A binder at this site must cover greasy side chains mingled with charged ones, along with backbone groups that need hydrogen-bond partners once water is displaced. The target is the Piso0_001636 protein of Pichia sorbitophila, or possibly one domain of it, and the binder is a nanobody. All structures and binding outcomes here come from computation, not measurement.

Target sequence: MQESNRFSGKLSKEQVMQNLTDYNAWSSVEEHEACIQGKPTVILTGIPPKKLVGSDQEKQLEWVVPLDIARGELDVGEINCWFSEIERISGHRPGRITLGTQNDDSTIVYYFVHDGIVKPQRN

Starting binder: QVQLQESGGGLVQAGGSLRLSCAVSGITFSNYNFYWYRQAPGKQRELVAIILPAGIKFYADSAKGRFTISRDNTKNTVYLQMDNLKPEDTAVYYCNAYNNYGNYWGQGTQVTVSS

The two are predicted to dock like this:
């Protein structure tokens, strides 16, 4: 386990999984195989130890997409594919996902991204 | 009260440039994702670009290489620099601030690109 996490160039999913379970106490962290724009990838699920947002349900399952931010310019179409793949896997299109971004080997930063396909309500 | 105010739209000839601005008040600017959408008459609203708090950026294929999203946390302002404009870029452009705390929209700014 530790040796699989030591090497530079490890998949972001491994570092995000370790961060969720070991440092953030998430439970039920699981990998899901997906295909994004023709490329095999992994999307994660897990249950945070506390609600991430006050309006969340208790023990709400969160979808987490590992992302290496050194990849340069990222595609909006990939975001839509993430939501579509989650819908295929789970039967439900979530309102948001969590990006687990790797800034360096020791740091994971999480961001919410909301589904831009849903028609927005006006202010 | 939360306000998102777009500006910088207008009439420009094909090949030209515009810089859109979205001035934001009433929220903690650094905590929000910012989106630019556009909507041409009779068409569905489409996402053009996203910028996350750390400056991570996403672009639609139609924008890549021509548009640049940026944010200035000291001025509470989001920008969309649009270069090499084409008639198909003609639309109302909307700024959106969205995170777990709220989902706010501006009123839009018209961009018209003539051939």
């Amino acid at each position: 386990m530790q040796e699989s996490n030591r090497f530079s160039g490890k998949l972001s999913k491994e570092q995000v999984m370790q961060n969720l379970t070991d440092y953030n106490a998430w439970s039920s962290v699981e990998e899901h195989e997906a295909c994004i724009q023709g490329k095999p990838t992994v999307i994660l699920t897990g249950i945070p130890p506390k609600k991430l947002v006050g309006s969340d349900q208790e023990k709400q399952l969160e979808w987490v997409v590992p992302l290496d931010i050194a990849r340069g310019e990222l595609d909006v179409g990939e975001i839509n594919c993430w939501f579509s793949e989650i819908e295929r896997i789970s039967g439900h299109r979530p309102g948001r996902i969590t990006l687990g971004t790797q800034n360096d080997d020791s740091t994971i930063v999480y961001y919410f991204v909301h589904d831009g396909i849903v028609k927005p309500q006006r202010n | 009260q939360v306000q998102l105010q777009e500006s910088g739209g207008g009439l420009v000839q094909a090949g030209g440039s515009l810089r859109l601005s979205c001035a934001v008040s009433g929220i903690t600017f650094s905590n929000y994702n910012f989106y630019w959408y556009r909507q041409a008459p009779g068409k569905q609203r489409e996402l053009v670009a996203i910028i996350l708090p750390a400056g991570i950026k996403f672009y639609a294929d139609s924008a890549k290489g021509r548009f640049t999203i940026s944010r200035d946390n000291t001025k509470n302002t989001v920008y969309l620099q649009m270069d090499n404009l084409k008639p198909e870029d003609t639309a109302v452009y909307y700024c959106n601030a969205y995170n777990n705390y709220g989902n706010y929209w501006g009123q839009g700014t018209q961009v018209t690109v003539s051939s």

Numbering runs sequentially along each chain, without an antibody numbering scheme. At the start, the binder's CDR2 loop lies against target Tyr111 and the stretch around Leu74, while CDR3 reaches target Val53, Phe112 and His114. Each trial mutates the parent sequence, the best design so far.

## Trial 1: positions 35 and 100

After mutating tyrosine 35 to glutamine in CDR1 and asparagine 100 to proline in CDR3, the binder is predicted to bind much more tightly. Gln35 packs against target His114, which the tyrosine only grazed. Pro100 gives up hydrogen bonds to target Arg96 and His114 but still rests on Val53 and Phe112, and binder Tyr101 now reaches Val53 too. Proline may stiffen the loop usefully, though neither mutation can be credited alone. Both enter the parent sequence.

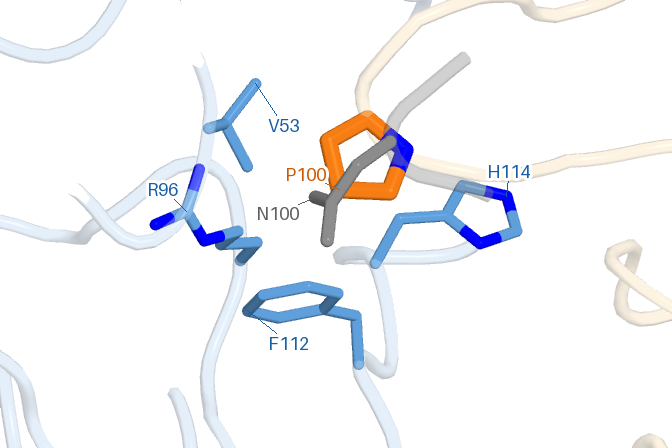
Asparagine 100 (old side chain, gray) to proline (new, orange), with target Val53, Arg96, Phe112 and His114 in blue. These views use one predicted model apiece and draw its polar contacts as dashes; the discussion ignores those that don't recur across predictions.

## Trial 2: position 98

Computationally, the binder carrying tyrosine 98 to phenylalanine in CDR3 compares very unfavorably with the parent sequence. Either ring packs against target His114, so the contacts do not explain the drop. Only a hydroxyl is removed, suggesting that a polar tip matters here. Tyr98 stays.

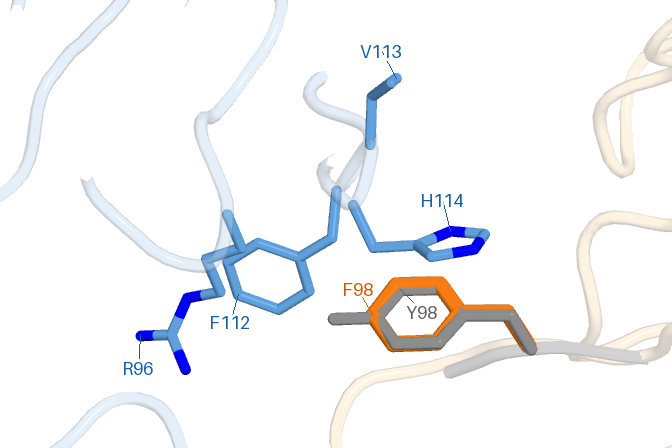
Tyrosine 98 to phenylalanine, beside target Arg96, Phe112, Val113 and His114.

## Trial 3: position 58

With phenylalanine 58 to arginine in CDR2, the binder falls far short of the parent sequence in the model. Phe58 lies against target Leu74, Asp75, Val76, Ile79 and Trp82, whereas the variant cannot be placed reliably. Burying a charge in this largely hydrophobic patch is probably costly, and the mutation is dropped.

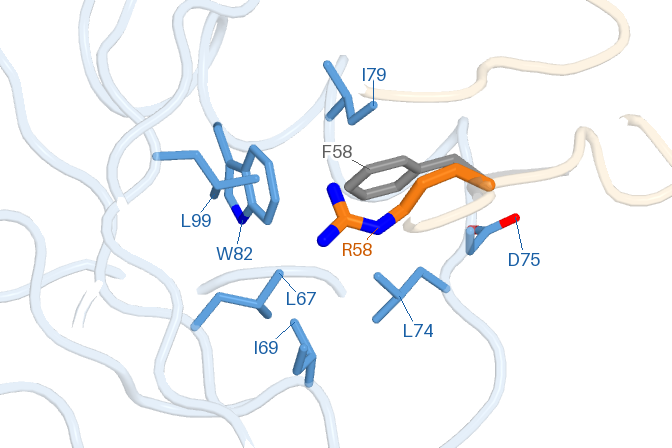
Phenylalanine 58 to arginine, overlaid on the earlier pose near target Leu74, Asp75, Ile79 and Trp82.

## Trial 4: positions 53 and 59

Changing proline 53 to isoleucine and tyrosine 59 to isoleucine, both in CDR2, sharply hurts predicted binding. In the parent sequence, Pro53 touches target Tyr111, while Tyr59 packs on Glu73 and pairs its backbone with Leu74 and Val76. No dependable pose emerges for the variant. Isoleucine can make those backbone bonds too, so lost packing or altered loop shape may be responsible. Neither mutation is kept.

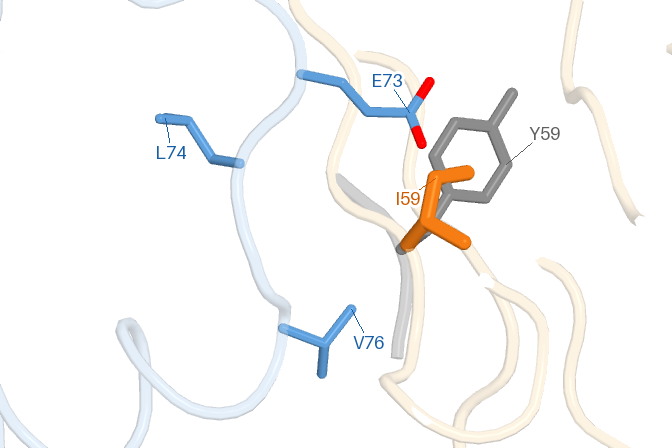
Tyrosine 59 to isoleucine, with target Glu73, Leu74 and Val76.

## Trial 5: position 100

After proline 100 to tryptophan, the binder is expected to bind far more loosely. Proline sits compactly on target Val53 and Phe112, and the variant's placement is uncertain. The indole may be too bulky, or the loop may miss proline's constraint. Pro100 remains.

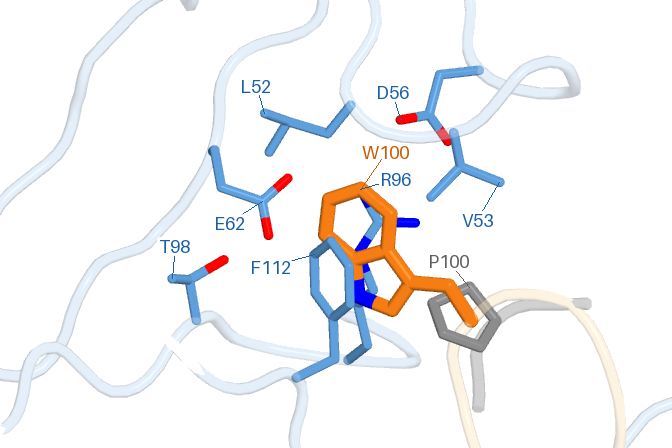
Proline 100 to tryptophan, overlaid on the earlier pose near target Val53, Arg96 and Phe112.

## Trial 6: position 100

In the calculation, the binder carrying proline 100 to glutamine fares much worse than the parent sequence. Gln100 retains target Phe112 but loses Val53. Binder Tyr101 also leaves Val53, and binder Gln35 leaves target His114. These wider losses suggest that proline organizes its surroundings, and it is retained.

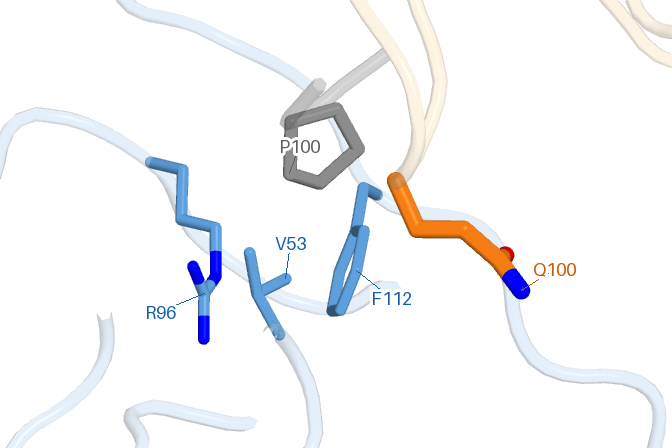
Proline 100 to glutamine, with target Val53, Arg96 and Phe112.

## Trial 7: positions 57 and 58

With lysine 57 to methionine and phenylalanine 58 to tyrosine in CDR2, the binder is predicted to underperform the parent sequence badly. Lys57 only brushes target Leu74, while Phe58 fills the hydrophobic patch. The variant has no trustworthy pose. A buried hydroxyl could be the problem, but the methionine may contribute, and both are discarded.

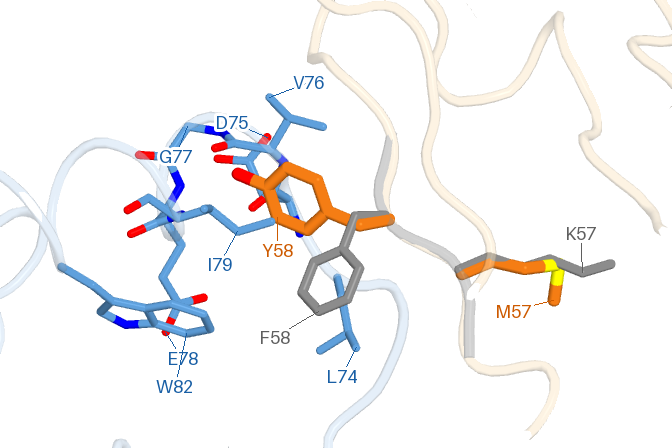
Lysine 57 to methionine and phenylalanine 58 to tyrosine, overlaid on the earlier pose near target Leu74, Val76, Ile79 and Trp82.

## Trial 8: positions 58 and 103

Changing phenylalanine 58 to leucine, together with asparagine 103 to methionine in CDR3, greatly weakens modelled binding. Asn103 has only marginal contact with target His114, and the variant's position is unresolved. Leucine preserves the greasy character of Phe58, so hydrophobicity alone may not suffice, although the methionine clouds that reading. The parent sequence stands.

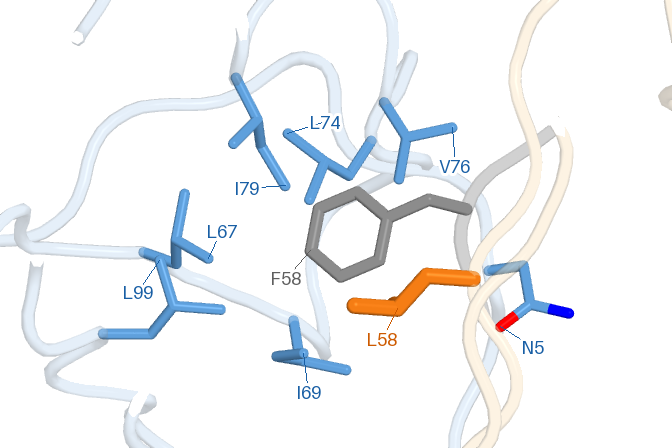
Phenylalanine 58 to leucine, among target Leu67, Leu74, Val76 and Ile79.

## Trial 9: positions 52 and 54

After leucine 52 to aspartate and alanine 54 to glycine in CDR2, predicted binding is much looser. Both original side chains rest on target Tyr111, and the variant settles into no reliable pose. A carboxylate and a missing methyl plausibly offer that ring a poorer surface. Both mutations are set aside.

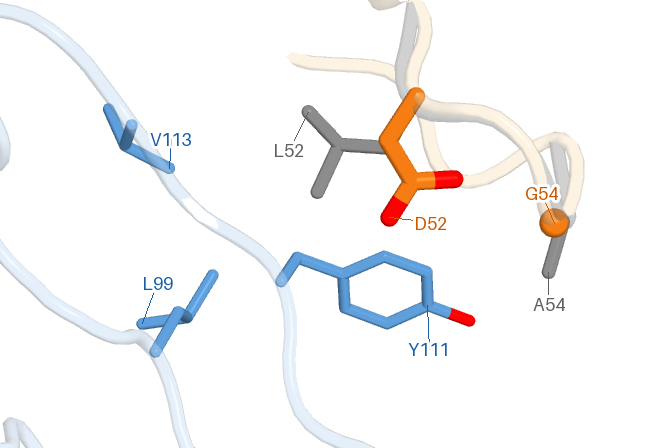
Leucine 52 to aspartate and alanine 54 to glycine, overlaid on the earlier pose near target Leu99, Tyr111 and Val113.

## Trial 10: position 101

Computationally, the binder carrying tyrosine 101 to histidine in CDR3 compares favorably with the parent sequence. Tyr101 packs on target Val53 and hydrogen-bonds to the Gly54 backbone, whereas histidine only skims Val53. Elsewhere, binder Phe58 gains target Leu67. The smaller ring may let the binder settle differently, but the local contacts do not explain the gain. His101 is carried forward.

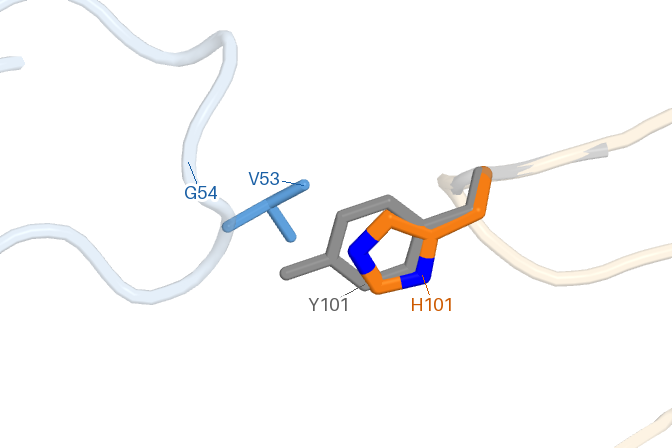
Tyrosine 101 to histidine, beside target Val53 and Gly54.

## Trial 11: positions 58 and 100

With phenylalanine 58 to glutamate and proline 100 to histidine, the modelled binder trails the parent sequence by a wide margin. It cannot be positioned with confidence. Glutamate would bring negative charge to the hydrophobic patch near target Asp75, while histidine removes the proline resting on target Val53 and Phe112. Either could be harmful, and neither is adopted.

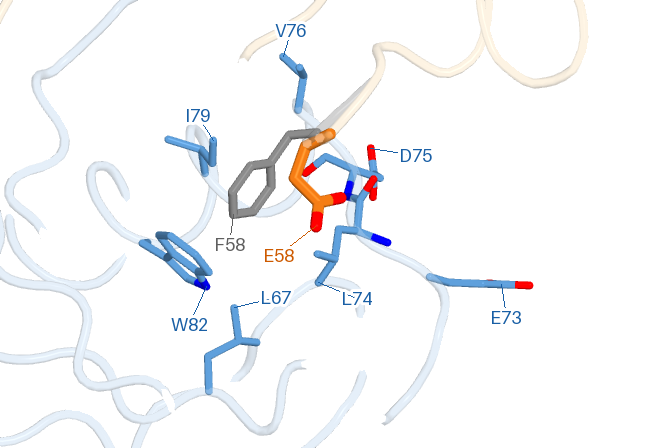
Phenylalanine 58 to glutamate, overlaid on the earlier pose near target Leu74, Asp75, Ile79 and Trp82.

## Trial 12: positions 58 and 98

Changing phenylalanine 58 to glycine and tyrosine 98 to lysine helps predicted binding. Gly58 gives up the ring's packing and merely grazes target Leu74 and Val76. Lys98 still lies against target His114 and adds a hydrogen bond to the Asp115 backbone, consistent with a preference for a polar tip.

The pose also shifts. Binder Leu52 and Ile56 gain target Leu74, and binder Tyr37 gains target Val118. Meanwhile, binder Gln35, Arg45 and Pro53 lose their packing on target His114, Pro120 and Tyr111, respectively. Phenylalanine is therefore dispensable in this combination, perhaps because removing the side chain permits a fit that other replacements obstruct. The two effects cannot be separated, and both mutations join the parent sequence.

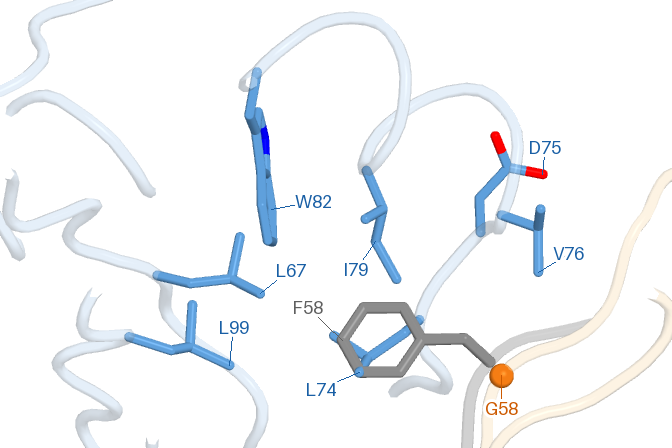
Phenylalanine 58 to glycine, with target Leu74, Val76, Ile79 and Trp82.

## Trial 13: positions 33 and 53

After asparagine 33 to tyrosine in CDR1 and proline 53 to glutamine in CDR2, the binder is expected to bind much less tightly. Tyr33 trades a hydrogen bond to the backbone of target Phe112 for one to His114, and packs on Val113. Position 53 stays at the fringe of target Tyr111. Binder Tyr37 loses target Gly116 and Val118, and binder Trp105 also loses Val118, hinting that the larger residue 33 pushes the framework away. The pair is rejected.

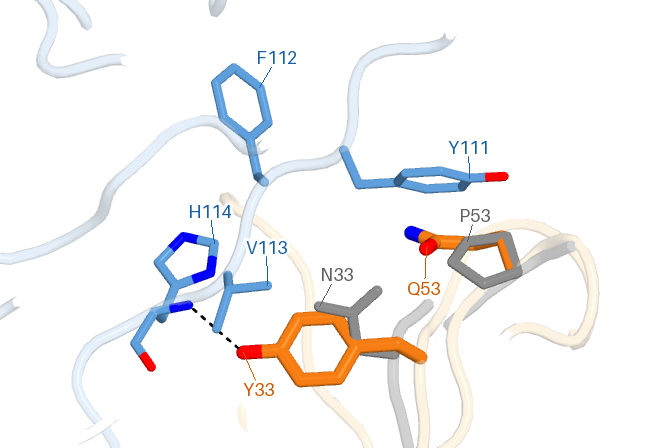
Asparagine 33 to tyrosine and proline 53 to glutamine, along target Tyr111, Phe112, Val113 and His114.

## Trial 14: positions 52 and 99

In the model, the binder carrying leucine 52 to glycine and asparagine 99 to leucine compares very poorly with the parent sequence. No credible pose results. In CDR2, Leu52 bridges target Leu74, Tyr111 and Val113, while Asn99 in CDR3 scarcely meets target His114. Losing the bridge is the likelier cause, though it is not tested alone. Neither mutation is kept.

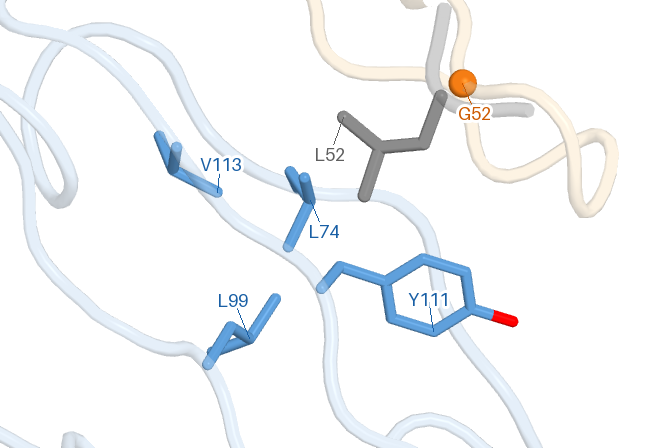
Leucine 52 to glycine, overlaid on the earlier pose near target Leu74, Tyr111 and Val113.

## Trial 15: position 50

With isoleucine 50 to arginine in CDR2, the binder is predicted to do far worse than the parent sequence. Ile50 makes only light contact with target Ile79, yet the variant cannot be placed securely. A long, charged side chain may crowd this nonpolar spot or disturb the binder's own structure. Ile50 stays.

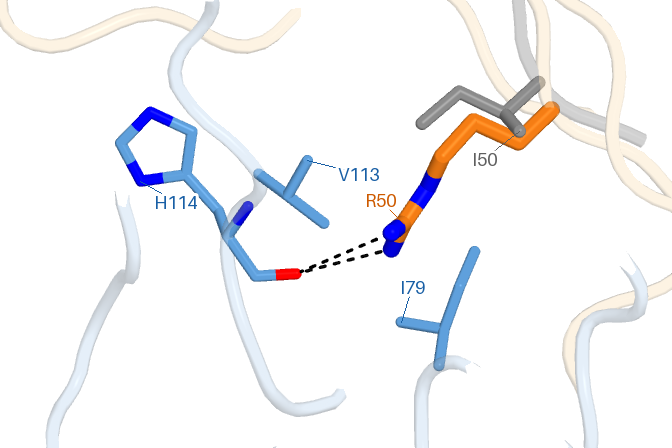
Isoleucine 50 to arginine, near target Ile79, Val113 and His114.

## Trial 16: positions 57 and 99

Changing lysine 57 to asparagine and asparagine 99 to aspartate strongly hurts computed binding. Position 57 keeps its backbone hydrogen bond with target Leu74, and position 99 remains at the edge of target His114. Binder Ile50 and Pro53 gain packing on target Ile79 and Tyr111, but binder Tyr37, Ala60 and Pro100 lose target Val118, Val76 and Phe112, respectively. Both mutations make the binder more negative, which may be unwelcome near target Glu73 and Asp115. Both are dropped.

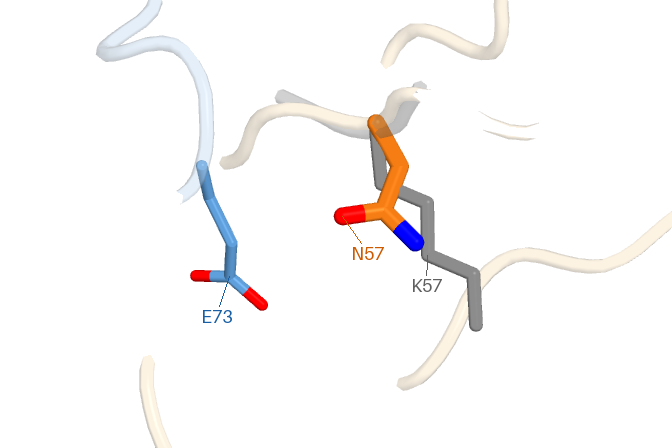
Lysine 57 to asparagine, beside target Glu73.

## Trial 17: position 50

After isoleucine 50 to proline, the predicted hold on the target is much weaker. Isoleucine's slight contact with target Ile79 hardly accounts for this, and the variant's pose is uncertain. Proline lacks a backbone NH and may distort the strand leading into CDR2. Since arginine also fares badly, Ile50 may serve a structural role, and it remains.

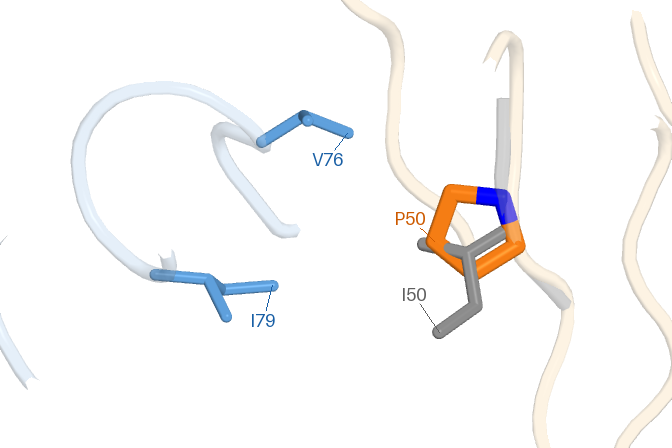
Isoleucine 50 to proline, near target Val76 and Ile79.

## The resulting design

The best design is that of trial 12, carrying Gln35, Gly58, Lys98, Pro100 and His101. It is predicted to bind far better than the starting binder, with a confidently modelled interface.

Final binder: QVQLQESGGGLVQAGGSLRLSCAVSGITFSNYNFQWYRQAPGKQRELVAIILPAGIKGYADSAKGRFTISRDNTKNTVYLQMDNLKPEDTAVYYCNAKNPHGNYWGQGTQVTVSS

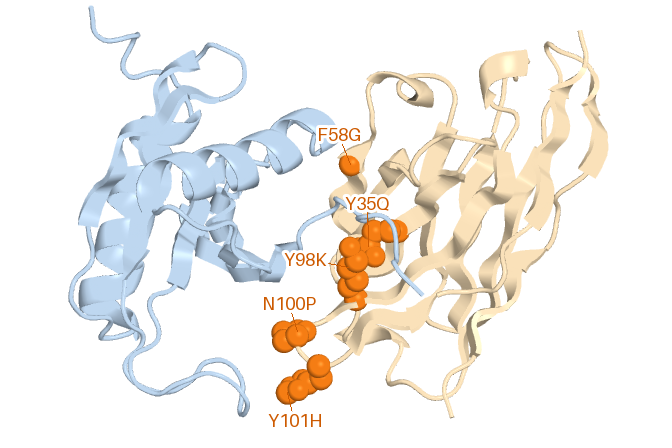
The whole final complex, with the target pale blue, the binder pale orange and the side chains that differ from the start as orange spheres.

## What this target wants

The predictions favor backbone hydrogen bonds flanked by nonpolar packing. Binder Lys57 and Tyr59 pair their backbones with the target's Leu74 to Val76 stretch, and binder Lys64 forms a salt bridge with target Asp75. Binder Asn33, Tyr37 and Lys98 use polar tips to reach the backbones of target Phe112, Gly116 and Asp115, respectively. Hydrophobic binder Leu52 and Ile56 cover target Leu74 and Tyr111, while in the framework Leu47 and Ala60 meet target Val76, and Tyr37 and Trp105 meet target Val118.

In CDR3, the predictions favor compact, rigid proline at 100, against target Val53, Phe112 and His114, and histidine over tyrosine at 101. Glycine at 58 is favored in combination with lysine at 98, though neither is tested alone.

They disfavor arginine at 58, phenylalanine at 98, tryptophan or glutamine at 100, and arginine or proline at 50. Evidence from paired mutations, which is less certain, also argues against stripping the hydrophobic side chain from 52, enlarging 33 or adding negative charge at the interface.